Antibody Fv variants against a DUF3143 domain-containing protein

The target is a DUF3143 domain-containing protein from an unclassified Pseudanabaena, possibly a single domain of it.

Target sequence: MHLPSSDTPLYNHPLPAIESWLQNQGCKQDKNNVSSWYVRRNGWEAEISMDIEEIRVRYINAIAGNKDIQRVFPYSLSRRDIEDAIFTGP

Starting heavy (HC) and light (LC) chains, each numbered sequentially: VH: EVQLQQSGPELVKPGASVKISCKASGYTFTSYYINWVKQSHGKSLEWIGDITPNSGETSYNQKFKARATLTVDKSSSTAYMELRSLTSEDSAVYYCVKESLDRKNGQLEVVWGTGTTVTVSS VL: DIVMTQSPASLAVSLGQRATISCRASKSYSSSSKKSLHWYQQKPGQPPKLLIYLASNLESGVPVRFSGSGSGTDFTLNIHPVEEEDVATYYCQHTYGFLDTFGSGTKLEIK

In silico complex, binder last:
């Protein structure tokens, strides 16, 4: 899938482009919820929820004591900014 | 009608490999995960892994990761599972399984393949 | 990794009574995945058949005497009233992230 430029706000990506982008980042779509995605990297893992109004990221067991960190991003950010924010990790 | 037709039974020796096929029909093959499941001698089910047919991306149960390889052939709508370095503990029925959530009504649809019996004998 | 503990391993129930089967996950996952637990029925010589999906949703064509409940780590399948055709092995399946895990199975018999 050809993606819009990385400076394009995420809300200007068609759904297939967003899905292709997440797949290219190594994310796995939830089998039971098409708007939920999982990613595993060296040293961290996260759930990415593509909600109607916002993108929610839950970094699983990111704090001592097995606690999560949750961050929220608007779709008005560019794909580059969202990519840098999410995939750098907690 | 969704169908997953698997290859026939295999009789193999310890240390050998087996490659099982799963031909899909009745749906868009590239749109849904194919899972592989082992069931030995009426025992519990074990998930081996899954594959996204469109991209070829795989996930594996750690128990099988070193010995199993999942692949697809999009042109024939066929998924494959190869299992290497077989032992008697690998004697089982192996299933491919299509899981899909219907976006219109939210119902989970699950179709099991016909099953492939693998027998590992000394 | 998630470990699914299913109990009991076998269960004998009189016709018309209630059968209760439980599955426990070793970890709790919040949000949309808290209920990613499915129940299957398997009769000899057949592949498993889906009964309940997403913890509590009844699959089409499954009798209403089957019901599921739970979220997080503790899940239950109930069969009430038990009928002769319910003799089978029952499995739970948990899906989350990069892993699926089945329970060890519960064999239901009529006493």
């Amino acid at each position: 899938m050809h993606l819009p430029s990385s400076d394009t706000p995420l809300y200007n990506h068609p759904l297939p482009a967003i899905e292709s982008w997440l797949q290219n980042q190594g994310c796995k779509q939830d089998k039971n919820n098409v708007s939920s995605w999982y990613v595993r990297r060296n040293g961290w893992e996260a759930e990415i929820s593509m909600d109607i109004e916002e993108i929610r990221v839950r970094y699983i067991n990111a704090i001592a004591g097995n606690k999560d960190i949750q961050r929220v991003f608007p779709y008005s950010l560019s794909r580059r900014d969202i990519e840098d924010a999410i995939f750098t990790g907690p | 009608e969704v169908q997953l037709q698997q290859s026939g039974p295999e009789l193999v020796k310890p240390g050998a490999s087996v490659k099982i096929s799963c031909k899909a029909s009745g749906y868009t093959f590239t749109s849904y995960y194919i899972n592989w499941v082992k069931q030995s001698h009426g025992k519990s089910l074990e998930w081996i892994g899954d594959i996204t047919p469109n991209s070829g991306e795989t996930s594996y149960n750690q128990k099988f990761k070193a010995r199993a390889t999942l692949t697809v052939d999009k042109s024939s709508s066929t998924a494959y599972m190869e299992l290497r370095s077989l032992t008697s503990e690998d004697s089982a029925v192996y299933y491919c399984v299509k899981e899909s959530l219907d976006r219109k009504n939210g119902q989970l649809e699950v179709v099991w393949g016909t099953g492939t019996t693998v027998t590992v004998s000394s | 990794d998630i470990v699914m503990t299913q109990s009991p391993a076998s269960l004998a129930v009189s016709l018309g009574q209630r059968a209760t089967i439980s599955c426990r996950a070793s970890k709790s996952y919040s949000s949309s995945s808290k209920k990613s637990l499915h129940w299957y029925q398997q009769k000899p010589g057949q592949p498993p058949k889906l009964l309940i999906y997403l913890a509590s949703n009844l699959e089409s064509g499954v009798p209403v005497r089957f019901s599921g409940s739970g979220s997080g780590t503790d899940f239950t399948l109930n069969i009430h009233p038990v009928e002769e055709e319910d003799v089978a092995t029952y499995y739970c399946q948990h899906t989350y992230g990069f892993l699926d895990t089945f329970g060890s199975g519960t064999k239901l018999e009529i006493k």

All structures and effects on binding described here come from computation, not from experiment.

HC Y33→I + HC R103→Y + LC S33→F gives a large predicted loss. Originally, HC Y33 lies against target K28 and K31 and hydrogen-bonds to the backbone of target Q29, HC R103 rests on target V34, and LC S33 has no stable contact. The variant cannot be placed reliably on the target. Losing the broad ring at HC 33 is one plausible cause.

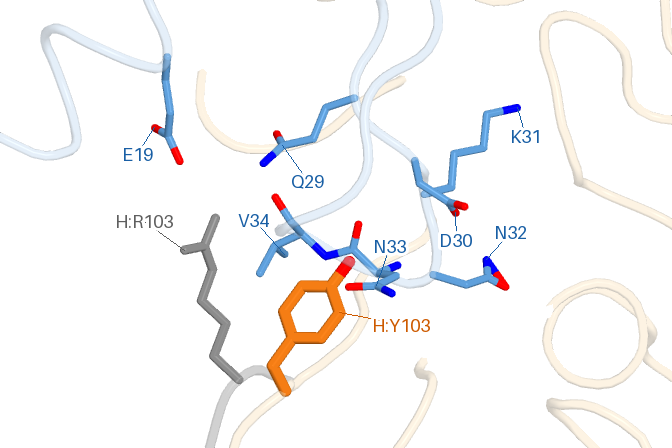
HC R103→Y, overlaid on the earlier pose near target E19, N32 and V34, with the old side chain gray, the new one orange and target residues blue. Only one of the repeated predictions is pictured each time, with dashes for its possible hydrogen bonds; the discussion ignores those that don't recur across predictions.

HC E57→L + HC L101→M scores above the starting design and becomes the baseline. In CDR-H2, HC E57 makes no lasting contact, whereas leucine packs against target K28, probably using the hydrocarbon stretch of the lysine side chain. In CDR-H3, HC M101 keeps the leucine's packing on target N32. The added contact may explain the gain, although the mutations are not tested separately.

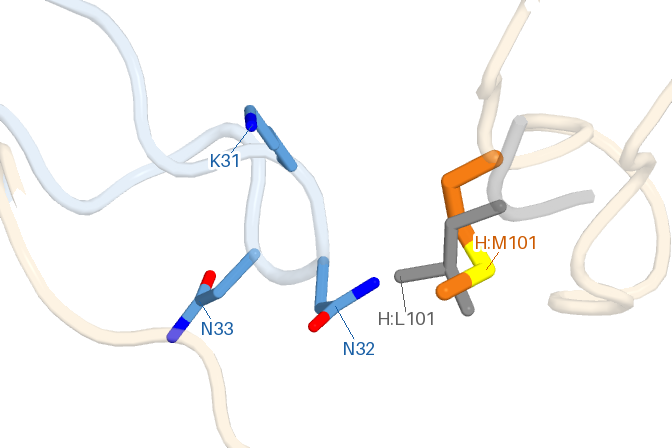
HC L101→M beside target K31, N32 and N33.

HC G56→D + HC K104→V leaves predicted binding about the same. Neither position engages the target before or after mutation. Elsewhere, LC Y29 and LC Y96 pick up packing on target I60, while HC N54 loses a hydrogen bond to target Q23. Neither mutation is kept.

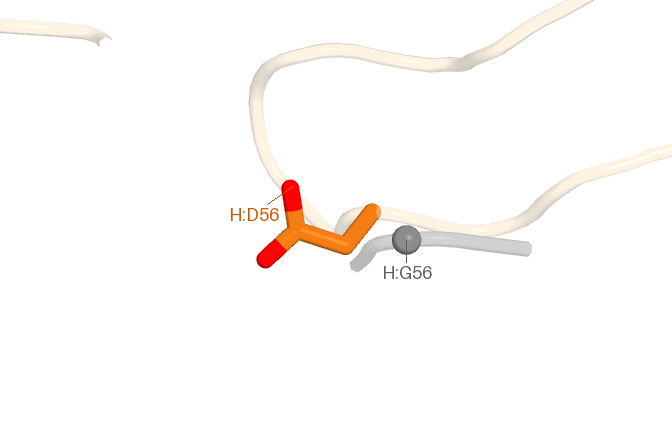
HC G56→D, with no target residue close enough to draw.

With HC Y33→T + HC D50→N + HC S55→T, predicted binding is much weaker, and no reliable complex emerges. Threonine is probably too small to cover target K28, Q29 and K31 as HC Y33 does. Asparagine lacks the charge with which HC D50 forms salt bridges to both lysines. HC S55 only grazes target Q23, so the other mutations are likelier causes.

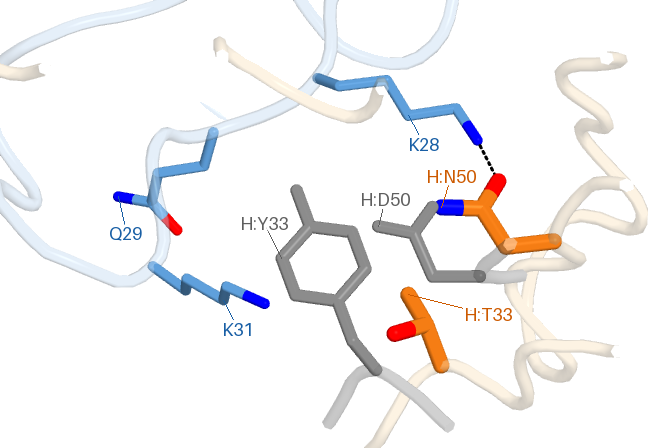
HC Y33→T + HC D50→N near target K28, Q29 and K31.

HC N35→G + HC R103→H + LC S36→H scores below the baseline. Glycine removes the hydrogen bond from HC N35 to target K31. Histidine at HC 103 still packs on target V34 but, being shorter and mostly uncharged, lacks the arginine's salt bridge to target E19. LC 36 gives up a marginal contact with target N32, and LC T95 loses its hydrogen bond to that residue. These missing polar contacts could together account for the loss.

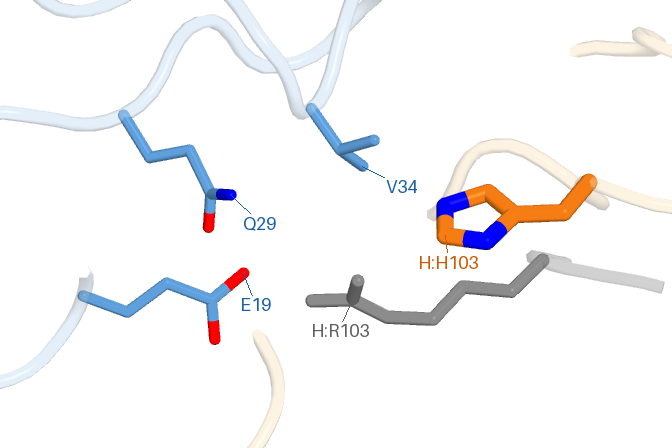
HC R103→H with target E19, Q29 and V34.

HC N54→K + LC T95→S is predicted to be tolerated, with no real gain, and is not carried forward. Lysine preserves the hydrogen bond from HC 54 to target Q23. Serine at LC 95 drops the threonine's hydrogen bond to target N32, which suggests that this bond is not essential.

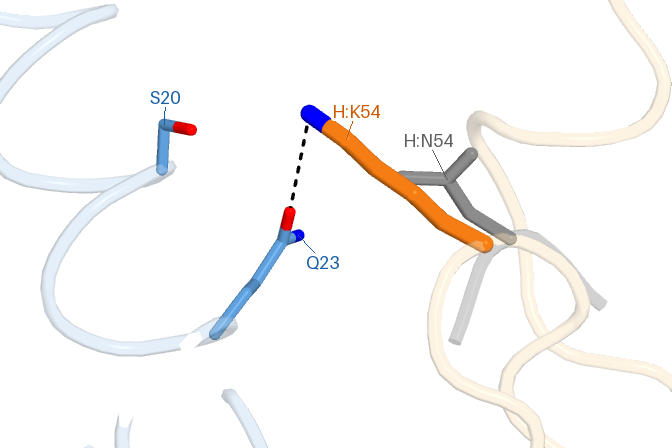
HC N54→K near target S20 and Q23.

HC N54→Y + HC S59→N + LC F98→L is predicted to be highly damaging. In the baseline, HC N54 and HC S59 hydrogen-bond to target Q23 and K28, respectively. LC F98, in CDR-L3, packs against target K28 and the strand residues Y38, V39 and R40. Leucine is hydrophobic too, but may not span that surface. The variant's placement is too uncertain to show which contact fails.

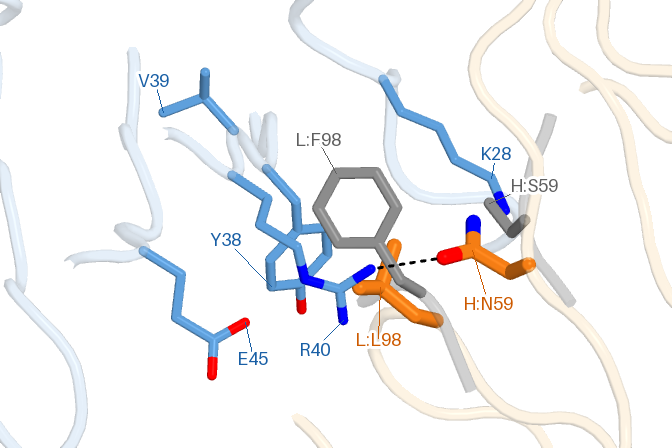
LC F98→L + HC S59→N with target K28, Y38, V39 and R40.

A large predicted loss follows HC D50→E + LC L54→V + LC F98→N, again without a dependable binding geometry. Glutamate keeps the charge of HC D50, but its extra length may misalign it with target K28 and K31. Valine shortens the LC side chain that rests on target N32, and asparagine puts a small polar group in place of the LC F98 ring. Any of these could contribute.

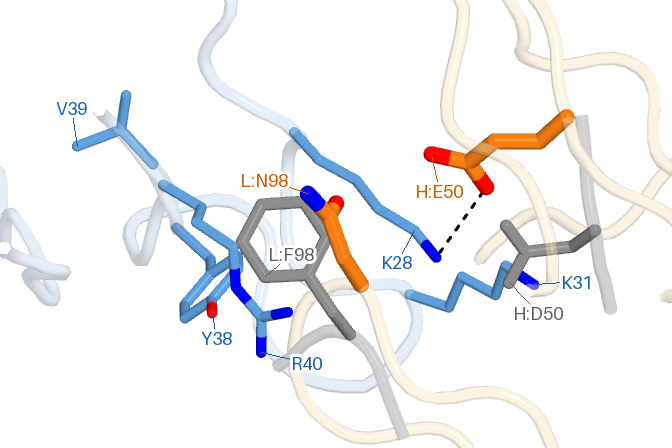
LC F98→N + HC D50→E with target K28, K31, Y38, V39 and R40.

HC Y33→F + HC E99→Q + LC E59→A yields a predicted gain, and all three mutations enter the baseline. HC F33 retains packing on target K28, Q29 and K31 without the tyrosine's backbone hydrogen bond, suggesting that the ring matters more than the hydroxyl. HC E99 only brushes target K31 and N32, whereas glutamine packs on K31 and hydrogen-bonds to N32. Its amide can both donate and accept hydrogen bonds, which suits an asparagine partner. LC 59 stays out of contact.

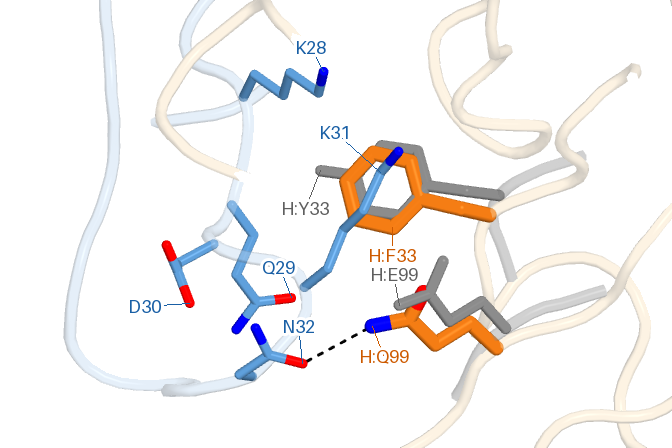
HC Y33→F + HC E99→Q along target K28, Q29, D30, K31 and N32.

HC S59→G + LC S36→M + LC F98→M scores far below the baseline and cannot be modelled convincingly in a complex. Glycine has no hydroxyl to offer target K28, and flexible methionine may be a poor substitute for the flat LC F98 ring against target Y38, V39 and R40. LC S36 has only a glancing contact with target N32 to lose, though a larger residue could crowd it.

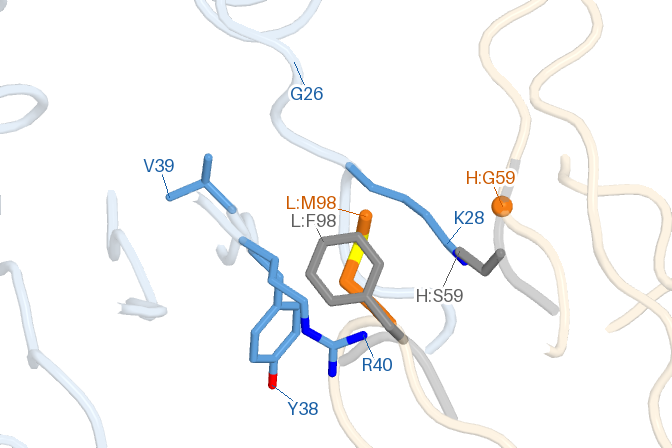
LC F98→M + HC S59→G near target K28, Y38, V39 and R40.

For LC L54→F + LC G97→D, predicted binding is far weaker. In the baseline, LC L54 packs on target N32, and the backbone of LC G97 hydrogen-bonds to target K28. Both mutations add bulk, and replacing glycine also restricts the backbone shapes open to CDR-L3. With no trustworthy pose for the variant, crowding and loop distortion remain conjectures.

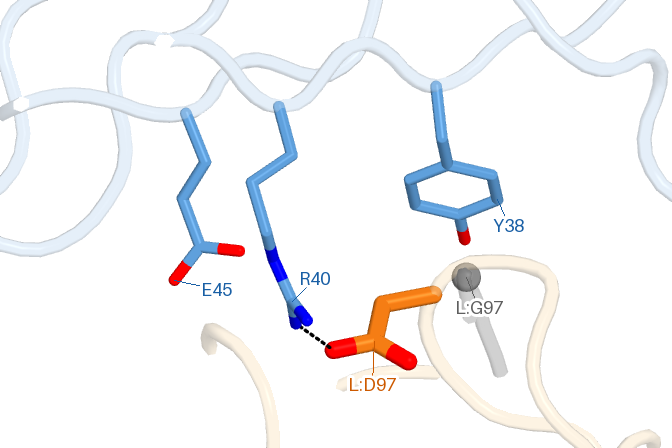
LC G97→D near target Y38, R40 and E45.

HC Y32→G + HC T52→V + HC G56→D is predicted to be advantageous and is adopted as the baseline. None of the new residues holds a stable contact, and HC 52 loses a faint one with target Q23. Elsewhere, HC F33 extends its packing to target D30, HC M101 reaches target V34, and LC S30 hydrogen-bonds to target E47. The benefit may come from a subtle repositioning of the loops, but the contacts do not reveal which mutation drives it.

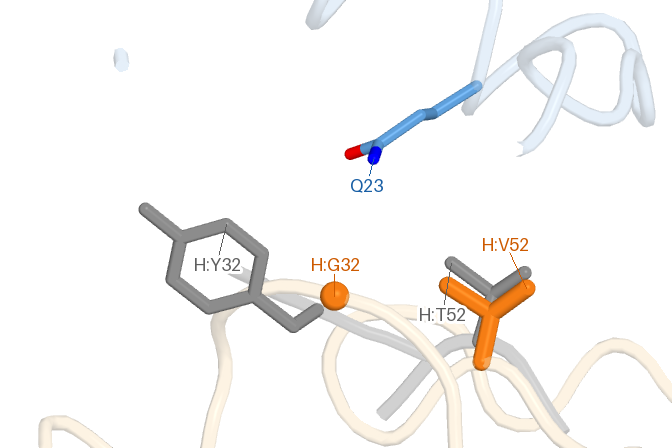
HC T52→V + HC Y32→G with target Q23.

LC Y96→D + LC F98→I produces a large predicted loss. LC Y96 packs on target Y38 and hydrogen-bonds to target E47 and R58. Aspartate does none of this, and its charge may be unwelcome near E47. LC I98 touches only Y38, giving up target K28, V39 and R40. The hydrogen bonds from LC S30 to target E47 and from the LC G97 backbone to target K28 also disappear. New packing of HC V52 on that lysine apparently cannot compensate.

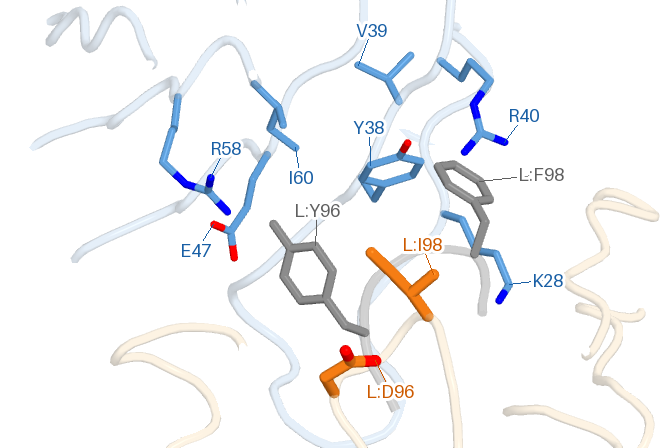
LC F98→I + LC Y96→D with target K28, Y38, V39, R40, E47 and R58.

The variant HC N35→D + HC S59→Q + LC S32→V scores far below the baseline. HC D35 turns a hydrogen bond with target K31 into a salt bridge, but HC Q59 merely packs on target K28, where serine forms a hydrogen bond. LC V32 has no hydroxyl for target E47, and LC S30 loses its bond to that residue too. The lost hydrogen bonds may outweigh the new charge pair, which could itself be unhelpful.

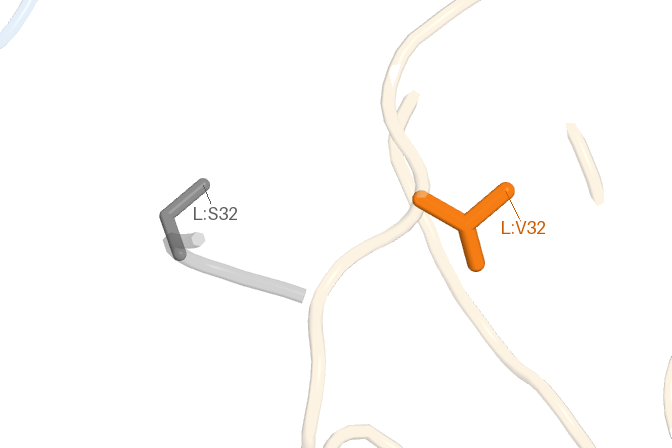
LC S32→V, with the old binder overlaid on the new pose and no target residue close enough to draw.

HC T58→Q + LC G97→Q + LC F98→D is predicted to be severely damaging. LC D98 retains only a trace of contact with target K28 and none with the Y38–R40 strand. LC Q97 packs on target Y38 but lacks the glycine's backbone bond to target K28. LC Y96 loses its packing on target Y38, and LC T95 its bond to target N32, suggesting broad disruption of CDR-L3. HC 58 forfeits only a slight touch on target R40.

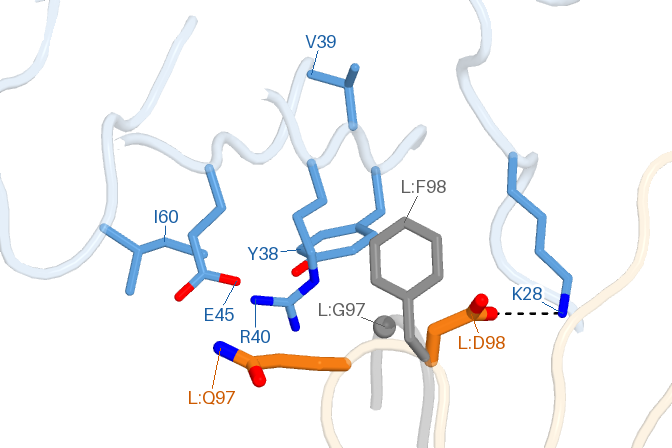
LC F98→D + LC G97→Q with target K28, Y38, V39, R40 and I60.

Predicted binding is much weaker with HC F33→L + LC Y29→P. Phenylalanine covers target K28 through K31, whereas leucine reaches only K31. Proline removes a marginal contact with target R58 and may reshape CDR-L1: LC S31 gains hydrogen bonds to target Y38 and E47, and the LC S32 backbone bonds to E47, while LC S30 lets go of it. Packing of HC D50 on target K31 and of HC M101 on target V34 is also lost. The result is consistent with a need for an aromatic ring at HC 33.

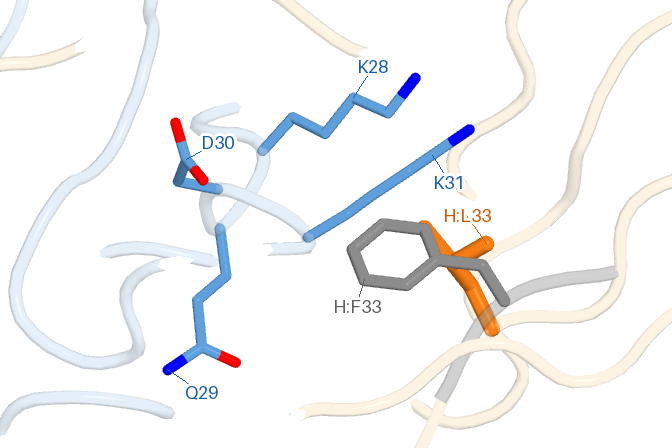
HC F33→L beside target K28, Q29, D30 and K31.

HC F33→Y + HC Q99→E, which restores both starting residues, scores below the baseline and is not kept. Tyrosine regains the hydrogen bond to the target Q29 backbone but does not pack on target D30. Glutamate forms a salt bridge with target K31 in place of the glutamine's packing there and its hydrogen bond to target N32. Since HC D50 and LC D100 already pair with that lysine, another acid may add little. The comparison supports HC F33 and HC Q99 as a pair without separating them.

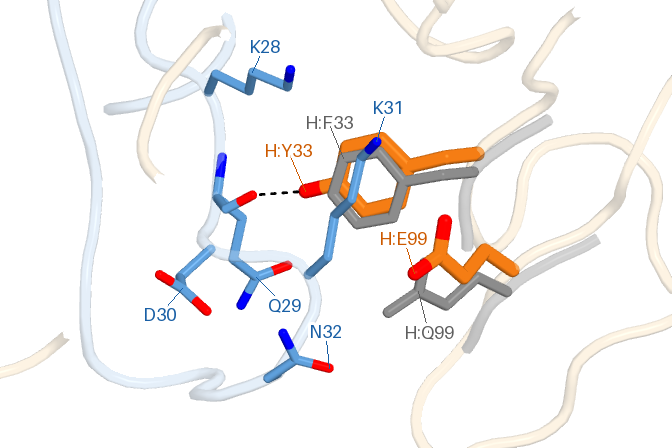
HC F33→Y + HC Q99→E with target K28, Q29, D30, K31 and N32.

The best design carries HC Y32→G + HC Y33→F + HC T52→V + HC G56→D + HC E57→L + HC E99→Q + HC L101→M + LC E59→A. It scores far above the starting design, and its interface is modelled with confidence.

Final sequences: VH: EVQLQQSGPELVKPGASVKISCKASGYTFTSGFINWVKQSHGKSLEWIGDIVPNSDLTSYNQKFKARATLTVDKSSSTAYMELRSLTSEDSAVYYCVKQSMDRKNGQLEVVWGTGTTVTVSS VL: DIVMTQSPASLAVSLGQRATISCRASKSYSSSSKKSLHWYQQKPGQPPKLLIYLASNLASGVPVRFSGSGSGTDFTLNIHPVEEEDVATYYCQHTYGFLDTFGSGTKLEIK

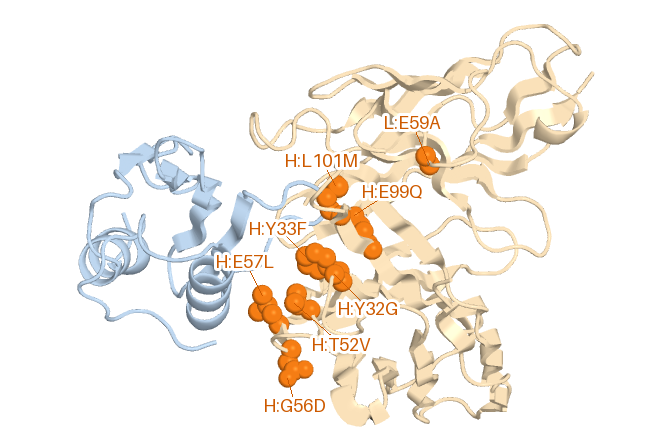
The final complex, with the target pale blue, the binder pale orange and side chains that differ from the start as orange spheres.

The predictions favor a binder that surrounds the target loop from K28 to N32 and covers the adjoining strands, although every variant combines mutations, so individual preferences are inferred. Aromatic rings appear central: phenylalanine at HC 33 over the loop, phenylalanine at LC 98 across target K28 and Y38–R40, and tyrosine at LC 96 against target Y38, E47 and R58. The target lysines are met by acids at HC 50 and LC 100, small polar residues at HC 35 and HC 59, leucine at HC 57 and the backbone of glycine at LC 97. Target N32 suits glutamine at HC 99 and histidine at LC 38, with packing from HC M101 and LC L54. Serines at LC 30 and LC 32 serve target E47, and arginine at HC 103 serves target E19.

The predictions argue against non-aromatic residues at HC 33, LC 96 or LC 98, any side chain at LC 97, and replacing HC D50 or HC S59. They also discourage trading existing hydrogen bonds for further acids around target K31, since both variants that add such a salt bridge score below their baseline.